# Variants of a nanobody against a flavin reductase like domain-containing protein

The target was a flavin reductase like domain-containing protein: MFKKLEKNGFYYGFPVLLMTTKDKETGKSNVTPLSSSFVLGKSIVVGIGFGNKGFKNIENGSDVTFNIPDENLYESVKKIEKFTGDTEISEVKQNLGYTYCEDKFKIAGFTELAGEMVNSVRIKECPIHIEAKVTDIIKKDWFAIVTCEIQGIFVDEKIMKDDSHIDTQKWKPLIYKFREYTSTGDRLGLNFNFQEV

The starting nanobody, numbered sequentially like the target, was: QVQLVESGGALVQPGGSLRLSCAASGFISDDSSMRWYRQAPGKEREWVATITISTGTTAYEDSVKGRFTISRDDARNTVYLQMNSLKPEDTAVYYCAKGSADYPFGEDDISWGQGTQVTVSS

Predicted structure:
Amino acid sequence: MFKKLEKNGFYYGFPVLLMTTKDKETGKSNVTPLSSSFVLGKSIVVGIGFGNKGFKNIENGSDVTFNIPDENLYESVKKIEKFTGDTEISEVKQNLGYTYCEDKFKIAGFTELAGEMVNSVRIKECPIHIEAKVTDIIKKDWFAIVTCEIQGIFVDEKIMKDDSHIDTQKWKPLIYKFREYTSTGDRLGLNFNFQEV
Amino acid sequence: QVQLVESGGALVQPGGSLRLSCAASGFISDDSSMRWYRQAPGKEREWVATITISTGTTAYEDSVKGRFTISRDDARNTVYLQMNSLKPEDTAVYYCAKGSADYPFGEDDISWGQGTQVTVSS
Repeated sequence: MFKKLEKNGFYYGFPVLLMTTKDKETGKSNVTPLSSSFVLGKSIVVGIGFGNKGFKNIENGSDVTFNIPDENLYESVKKIEKFTGDTEISEVKQNLGYTYCEDKFKIAGFTELAGEMVNSVRIKECPIHIEAKVTDIIKKDWFAIVTCEIQGIFVDEKIMKDDSHIDTQKWKPLIYKFREYTSTGDRLGLNFNFQEV
Repeated sequence: QVQLVESGGALVQPGGSLRLSCAASGFISDDSSMRWYRQAPGKEREWVATITISTGTTAYEDSVKGRFTISRDDARNTVYLQMNSLKPEDTAVYYCAKGSADYPFGEDDISWGQGTQVTVSS
């Protein structure tokens, strides 16, 4: 028996991405956790709420880097998920005990690396970096669908099998599923027409 | 719980202008957006415009872009919709709403006002 589910934001298991951007005016880097994405061809597509600093940086012309954390970065991601990179604080937010932290990298213990193909920085502690340029922004009522063209993919050698292939047995990405953080389980098998990645 | 009260709806001739107001009472967090929706008789409610609290980001539905402007009065906790070059198809009940501005912080938790009638007739 099936039930109709009344639910918005159906996060059935998406990789966590840490999107890094740069403020055009200050040059300061920002990190925004995301959980709605897909990759197809040379495109990566993400969903981003209007009210975060990463989206503001994108609208002002920032390139983007999608840093993919492994499961071991759960605590670091948790530390930054409720902070904003915007310097403005409303009186109401201050009365509720909120504080702005302008350096989410320091709070998370993240090390900035210069981008290779784009102006946005990379996060050293994330084993995969997807450097991209924004090509399209589609605004909805509270979020945007942002399409990016991938400029380069950089992978930590510690999860590489050889110079061209990822060791998928060493790779356990952080997963966001129904408001929970989890990881992947053991490999169940190979697809019918498997070719190495 | 936030309460939203719209005002400014009226009967106007095509090409006219109106300014709608939405007074908010209660708590509005910085991760919120304020929005205008409208509903014509026999139709579904449709999104019109959004302004975010923390970043001031604005967005508009295509059919109103360039004609409508959403703005916020910092001192009065009030959101406005300036509607110019009004057309008969803009006739609707206009609703103020408060919802989410951030992702992935969660589901869109919308609070609605009671609506104000705008009628554009020749």

All structures and outcomes were computed rather than measured, with each effect judged by comparing predicted interfaces.

## Around target Gly51 and Trp142

When lysine in place of Ser54, leucine in place of Ala59 and isoleucine in place of Asp108 were introduced into the starting nanobody, predicted binding declined sharply. Ser54 had hydrogen-bonded to the backbone of target Gly51, Ala59 had rested against target Phe50 and Lys139, and Asp108 had hydrogen-bonded to target Trp142. The variant could not be placed reliably on the target, and no single edit could be blamed.

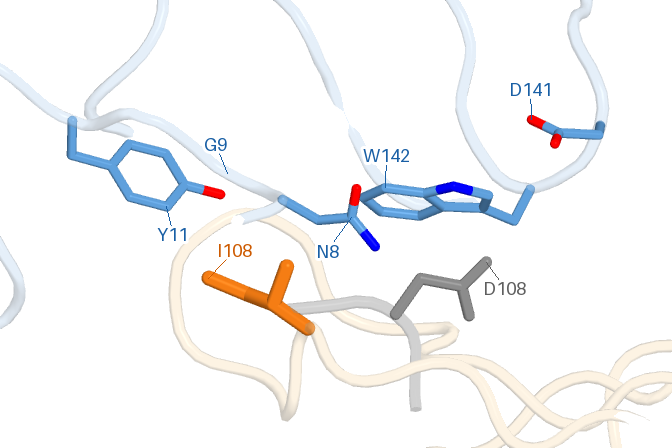
Isoleucine in place of Asp108 near target Asp141 and Trp142, with the old side chain gray, the new one orange and target residues blue. These views use one predicted model apiece and draw its polar contacts as dashes; some don't hold up in repeat predictions, and the text doesn't count them.

Applied to the starting nanobody, tyrosine in place of Asp102 in CDR3 was predicted to benefit binding. The aspartate had touched target Gly51 and hydrogen-bonded to the backbone of target Asn52. Tyrosine lay against both, its broad ring perhaps compensating for the lost bond. This variant became the incumbent.

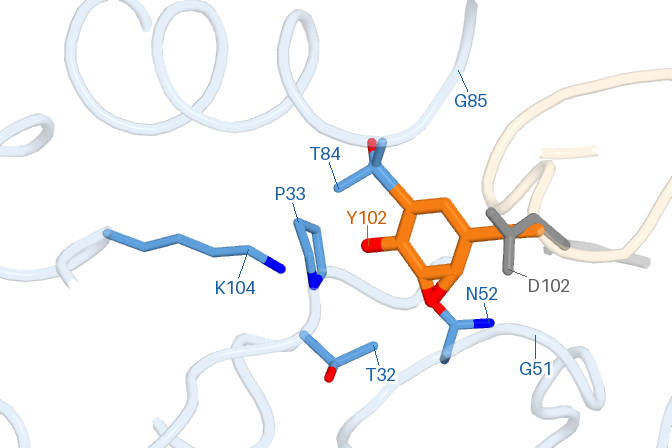
Tyrosine in place of Asp102, beside target Gly51 and Asn52.

The model indicated that lysine in place of Arg35 in CDR1 greatly weakened the interface. Arginine had formed a salt bridge with target Asp141 while lying against target Trp142; with lysine, no dependable complex emerged. Since the charge was preserved, the flat guanidinium group, with its several hydrogen-bond donors, probably mattered.

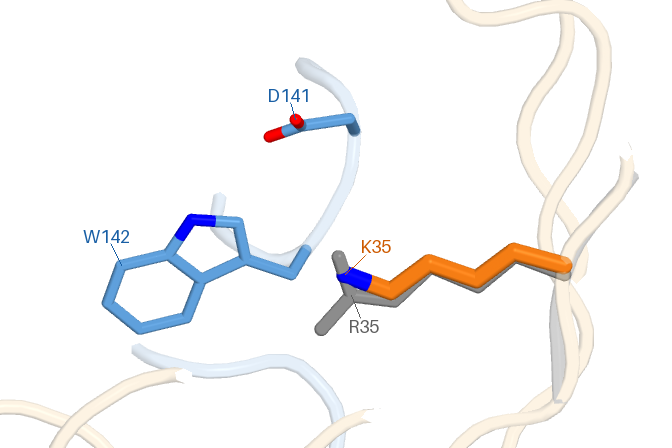
Lysine in place of Arg35, with target Asp141 and Trp142.

With aspartate in place of Ser29, tyrosine in place of Ser100 and phenylalanine in place of Tyr103, the nanobody was expected to bind less tightly. Position 29 in CDR1 had no lasting contact either way. In CDR3, both original residues had leaned on target Trp142, whereas Tyr100 only grazed it and Phe103 lay against target Pro33, Leu34 and Ser35. Poorer cover of the tryptophan may have caused the decline.

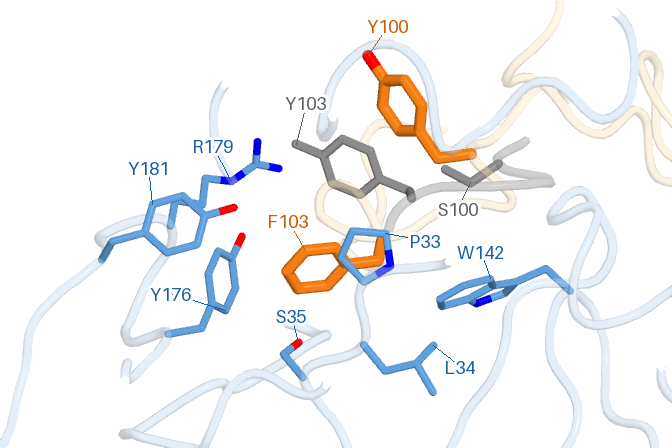
Phenylalanine in place of Tyr103 and tyrosine in place of Ser100, with target Pro33, Leu34, Ser35 and Trp142.

## CDR2 and the surface around target Phe50

When asparagine in place of Asp31, tyrosine in place of Thr57 and aspartate in place of Tyr102 entered the incumbent, predicted binding improved. Tyr57 in CDR2 kept the threonine's contacts with target Phe50 and Phe55 and reached far enough to hydrogen-bond to target Glu59 and Lys139. The restored Asp102 hydrogen-bonded to target Asn52, while position 31 remained without a stable partner.

The nanobody also shifted, bringing its Asp30 against target Lys93 and its Phe105 against target Leu34 and Tyr181, while its Glu107 lost a salt bridge to target Lys7. Tyr57 offered a plausible explanation, but its effect was not isolated. All three edits were carried forward.

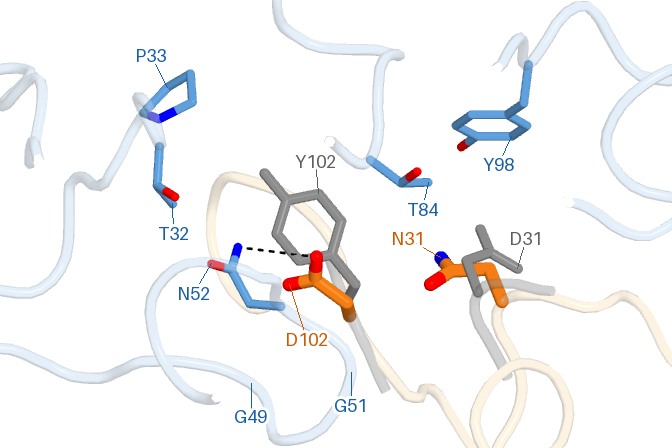
Aspartate in place of Tyr102 and asparagine in place of Asp31, with target Gly49, Gly51 and Asn52.

In this new incumbent, phenylalanine in place of Thr52, lysine in place of Tyr103 and phenylalanine in place of Pro104 were predicted to be highly detrimental. Phe52 added target Gly51 and Trp142 to the threonine's contact with Phe50. Lys103 reached target Gly85, where the tyrosine by now had no firm contact, and Phe104 pressed on target Pro33, Val77, Glu81 and Tyr181, where proline had only brushed the surface. However, the nanobody moved, losing hydrogen bonds from Asp30 to target Ser90 and from Tyr57 to target Lys139. The added bulk may have displaced it.

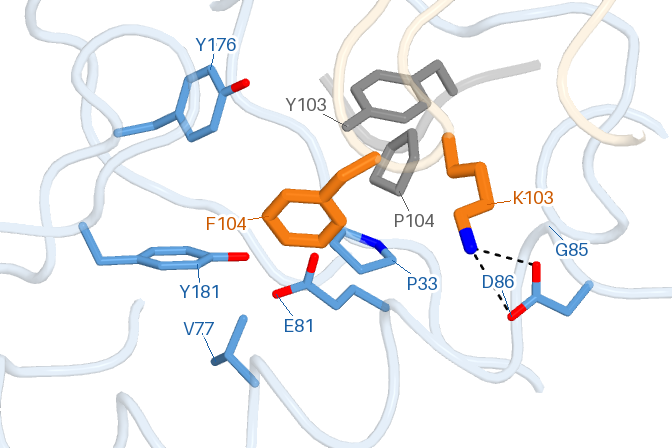
Phenylalanine in place of Pro104 and lysine in place of Tyr103, with target Pro33, Val77, Glu81, Gly85 and Tyr181.

According to the model, histidine in place of Thr50 and leucine in place of Ala59, both in CDR2, weakened the interface. His50 kept the hydrogen bond to the backbone of target Asp141 and added contact with target Phe50 and Trp142, while Leu59 reached target Lys139 as well as Phe50. Framework Tyr37 and Trp47 lost packing against target Asp141 and Lys140, respectively, suggesting that the larger side chains held the framework away.

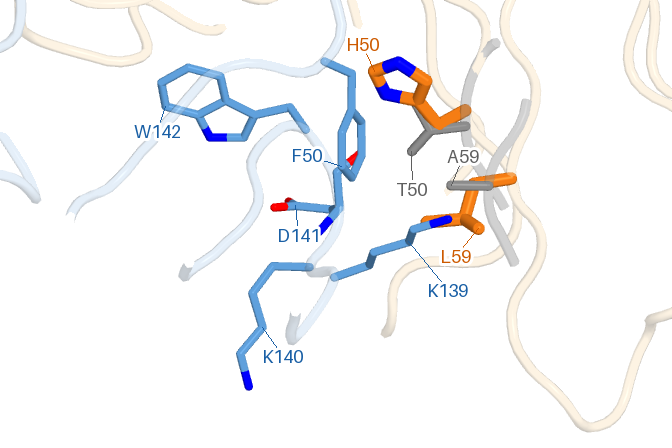
Histidine in place of Thr50 and leucine in place of Ala59, with target Phe50 and Lys139 to Trp142.

## CDR3 and the margins of the interface

With serine in place of Pro104 in CDR3, binding was expected to be weaker. Proline had only skimmed target Pro33, Leu34, Ser35 and Glu81, whereas serine formed a backbone-to-backbone hydrogen bond with target Ser35, and packing increased elsewhere. The contacts did not explain the loss; proline may have helped by stiffening the loop.

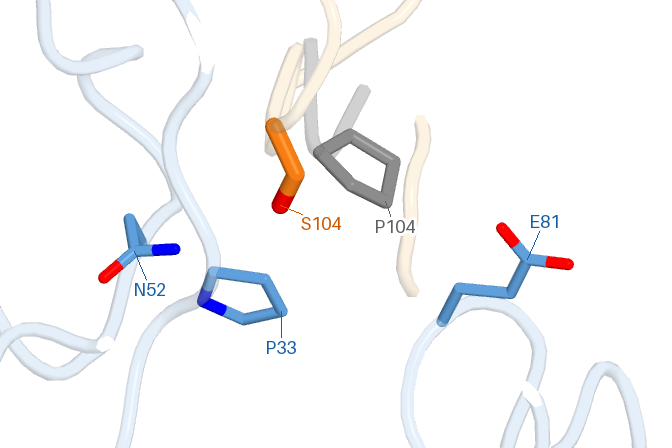
Serine in place of Pro104, with target Pro33, Asn52 and Glu81.

When glycine in place of Thr50, valine in place of Asp108 and leucine in place of Ile110 were introduced, predicted binding fell steeply, and no trustworthy arrangement was found. Thr50 had hydrogen-bonded to the backbone of target Asp141 and Asp108 to target Trp142, while Ile110 had no regular partner. Losing these polar groups may have outweighed any relief of repulsion between Asp108 and target Asp141.

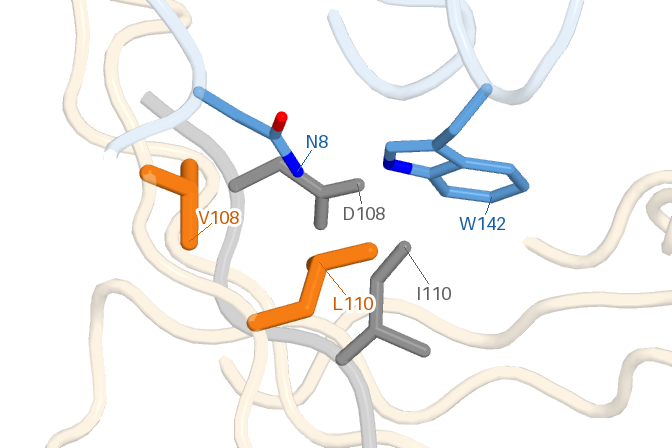
Valine in place of Asp108 and leucine in place of Ile110, with target Asn8 and Trp142.

Applied together, tyrosine in place of Asp30 and asparagine in place of Ile110 were predicted to be roughly neutral. Asp30 in CDR1 had hydrogen-bonded to target Ser90 and touched target Lys93; tyrosine merely brushed target Asp86 and Thr87. Position 110 stayed unengaged. The aspartate's contacts therefore appeared dispensable, and the incumbent was retained.

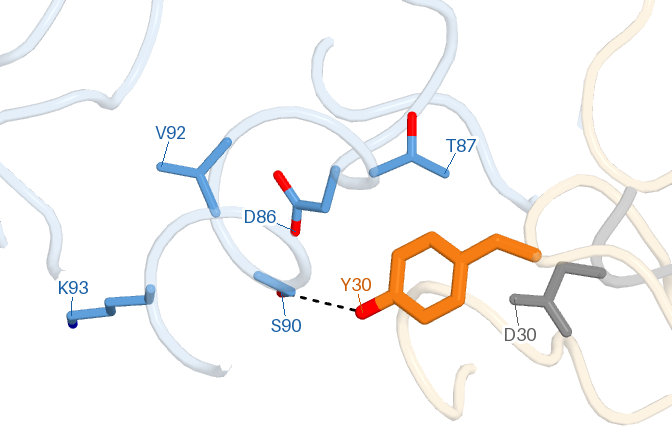
Tyrosine in place of Asp30, with target Asp86, Thr87, Ser90 and Lys93.

## The patches at target Pro33 and Phe50

The model indicated that valine in place of Ser100 and tryptophan in place of Phe105, both in CDR3, strengthened the interface. Valine kept the contact with target Trp142. Tryptophan retained target Pro33, Ser35, Tyr176 and Tyr181 and reached Val16, although contact with target Leu34 and a backbone hydrogen bond to target Tyr11 lapsed. Elsewhere, the nanobody gained packing on target Gly49, Phe50 and Lys139, while its Asp108 lost the hydrogen bond to target Trp142. Greater nonpolar burial was a plausible cause, and both edits passed into the incumbent.

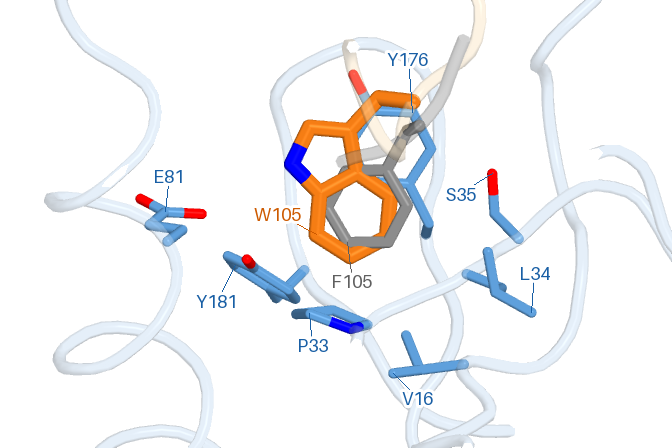
Tryptophan in place of Phe105, among target Val16, Pro33, Tyr176 and Tyr181.

With lysine in place of Arg35 and arginine in place of Thr52, the nanobody was expected to bind far less tightly. Arg35 had engaged target Asp141 and Trp142, and Thr52 had touched target Phe50, but the variant had no credible docked position. Lysine alone had done similar damage earlier, so the effect of Arg52 remained unknown.

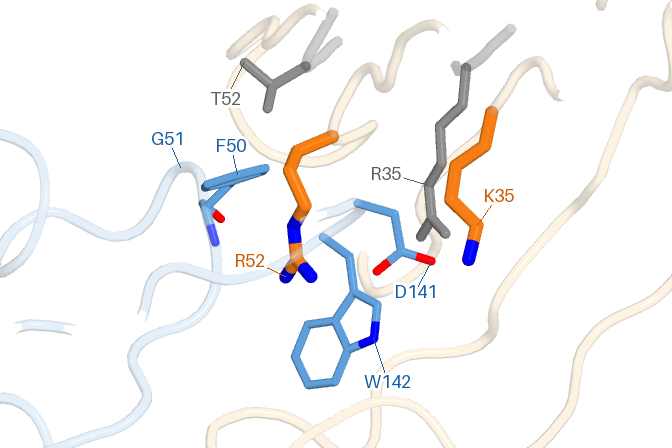
Lysine in place of Arg35 and arginine in place of Thr52, with target Phe50, Gly51, Asp141 and Trp142.

When valine in place of Thr52 was introduced alone, predicted binding improved. This CDR2 position now met target Gly51 as well as Phe50, although the nanobody's Trp47 lost contact with target Lys139 and its Pro104 lost a backbone hydrogen bond to target Ser35. Exchanging a hydroxyl for a methyl group probably suited the aromatic neighbour while adding little bulk. The variant became the incumbent.

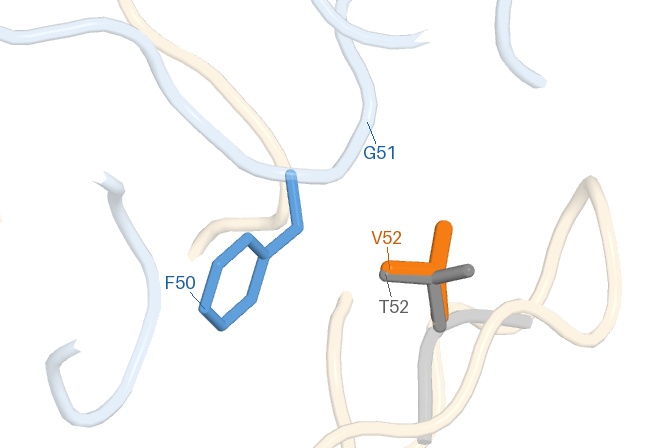
Valine in place of Thr52, beside target Phe50 and Gly51.

Applied to this nanobody, leucine in place of Trp105 was predicted to be strongly detrimental. Leucine kept target Pro33, Leu34, Ser35 and Tyr176, but lost target Val16, Val77 and Tyr181, along with a hydrogen bond that tryptophan made to target Glu81 in the incumbent. The nanobody shifted, and new contacts, including a backbone hydrogen bond to target Tyr176, did not compensate. Leucine was probably too small for the site.

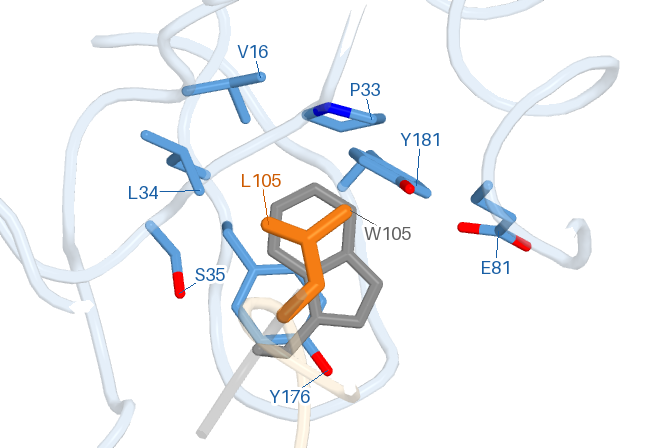
Leucine in place of Trp105, with target Val16, Pro33, Glu81, Tyr176 and Tyr181.

In the model, phenylalanine in place of Trp105 weakened the interface. Most packing survived, but contact with target Val77 and the hydrogen bond to target Glu81 disappeared, and the nanobody's Val52 no longer met target Gly51. This reversal isolated a contribution from tryptophan, plausibly through its larger ring system and its NH donor.

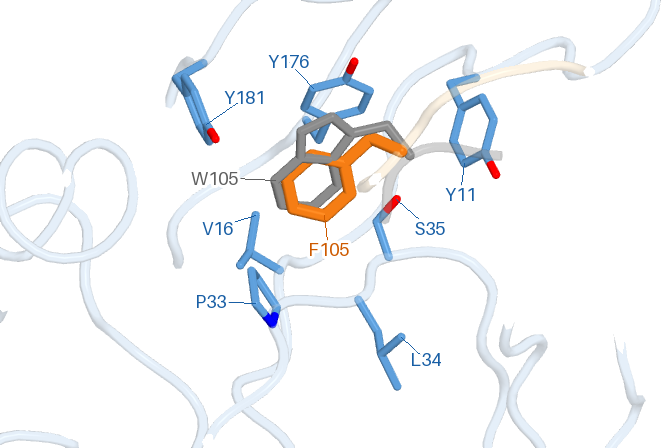
Phenylalanine in place of Trp105, with target Val16, Pro33, Leu34, Tyr176 and Tyr181.

## The interface as a whole

The best design carried Asn31, Val52, Tyr57, Val100 and Trp105. It ranked far above the start, its interface was predicted with confidence, and its sequence was: QVQLVESGGALVQPGGSLRLSCAASGFISDNSSMRWYRQAPGKEREWVATIVISTGYTAYEDSVKGRFTISRDDARNTVYLQMNSLKPEDTAVYYCAKGVADYPWGEDDISWGQGTQVTVSS

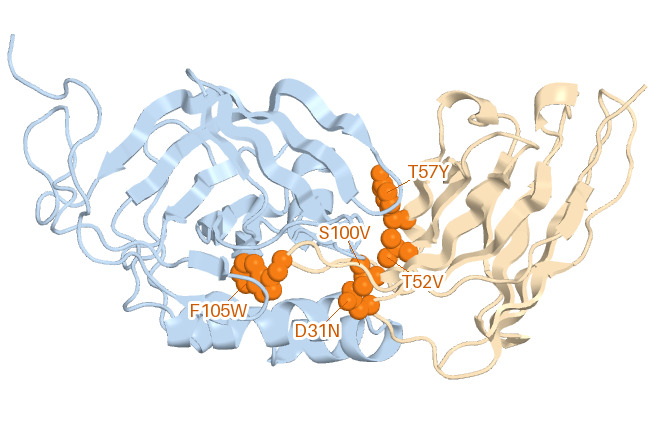
The whole complex, with the target pale blue, the nanobody pale orange and side chains that differ from the start as orange spheres.

The predictions favored a binder that engaged three target surfaces. At target Asp141 and Trp142, they favored arginine at binder position 35, accompanied by hydrogen bonds from Tyr37 and Thr50 and packing from Trp47, Val100 and Asp108. Around target Phe50 and Gly51, they favored a compact nonpolar residue at 52, alongside backbone hydrogen bonds from binder Ala101; tyrosine at 57, reaching target Glu59 and Lys139, was supported only in combination. At the patch formed by target Val16, Pro33, Val77, Tyr176 and Tyr181, they favored a large aromatic at 105 able to donate a hydrogen bond, with proline retained at 104.

The predictions disfavored lysine at 35, serine at 104 and smaller side chains at 105. Less certainly, because the edits came in groups, they disfavored added bulk at 50, 52 and 59 and nonpolar replacements for Asp108. Extra local contacts were a poor guide when they came at the expense of the fit elsewhere.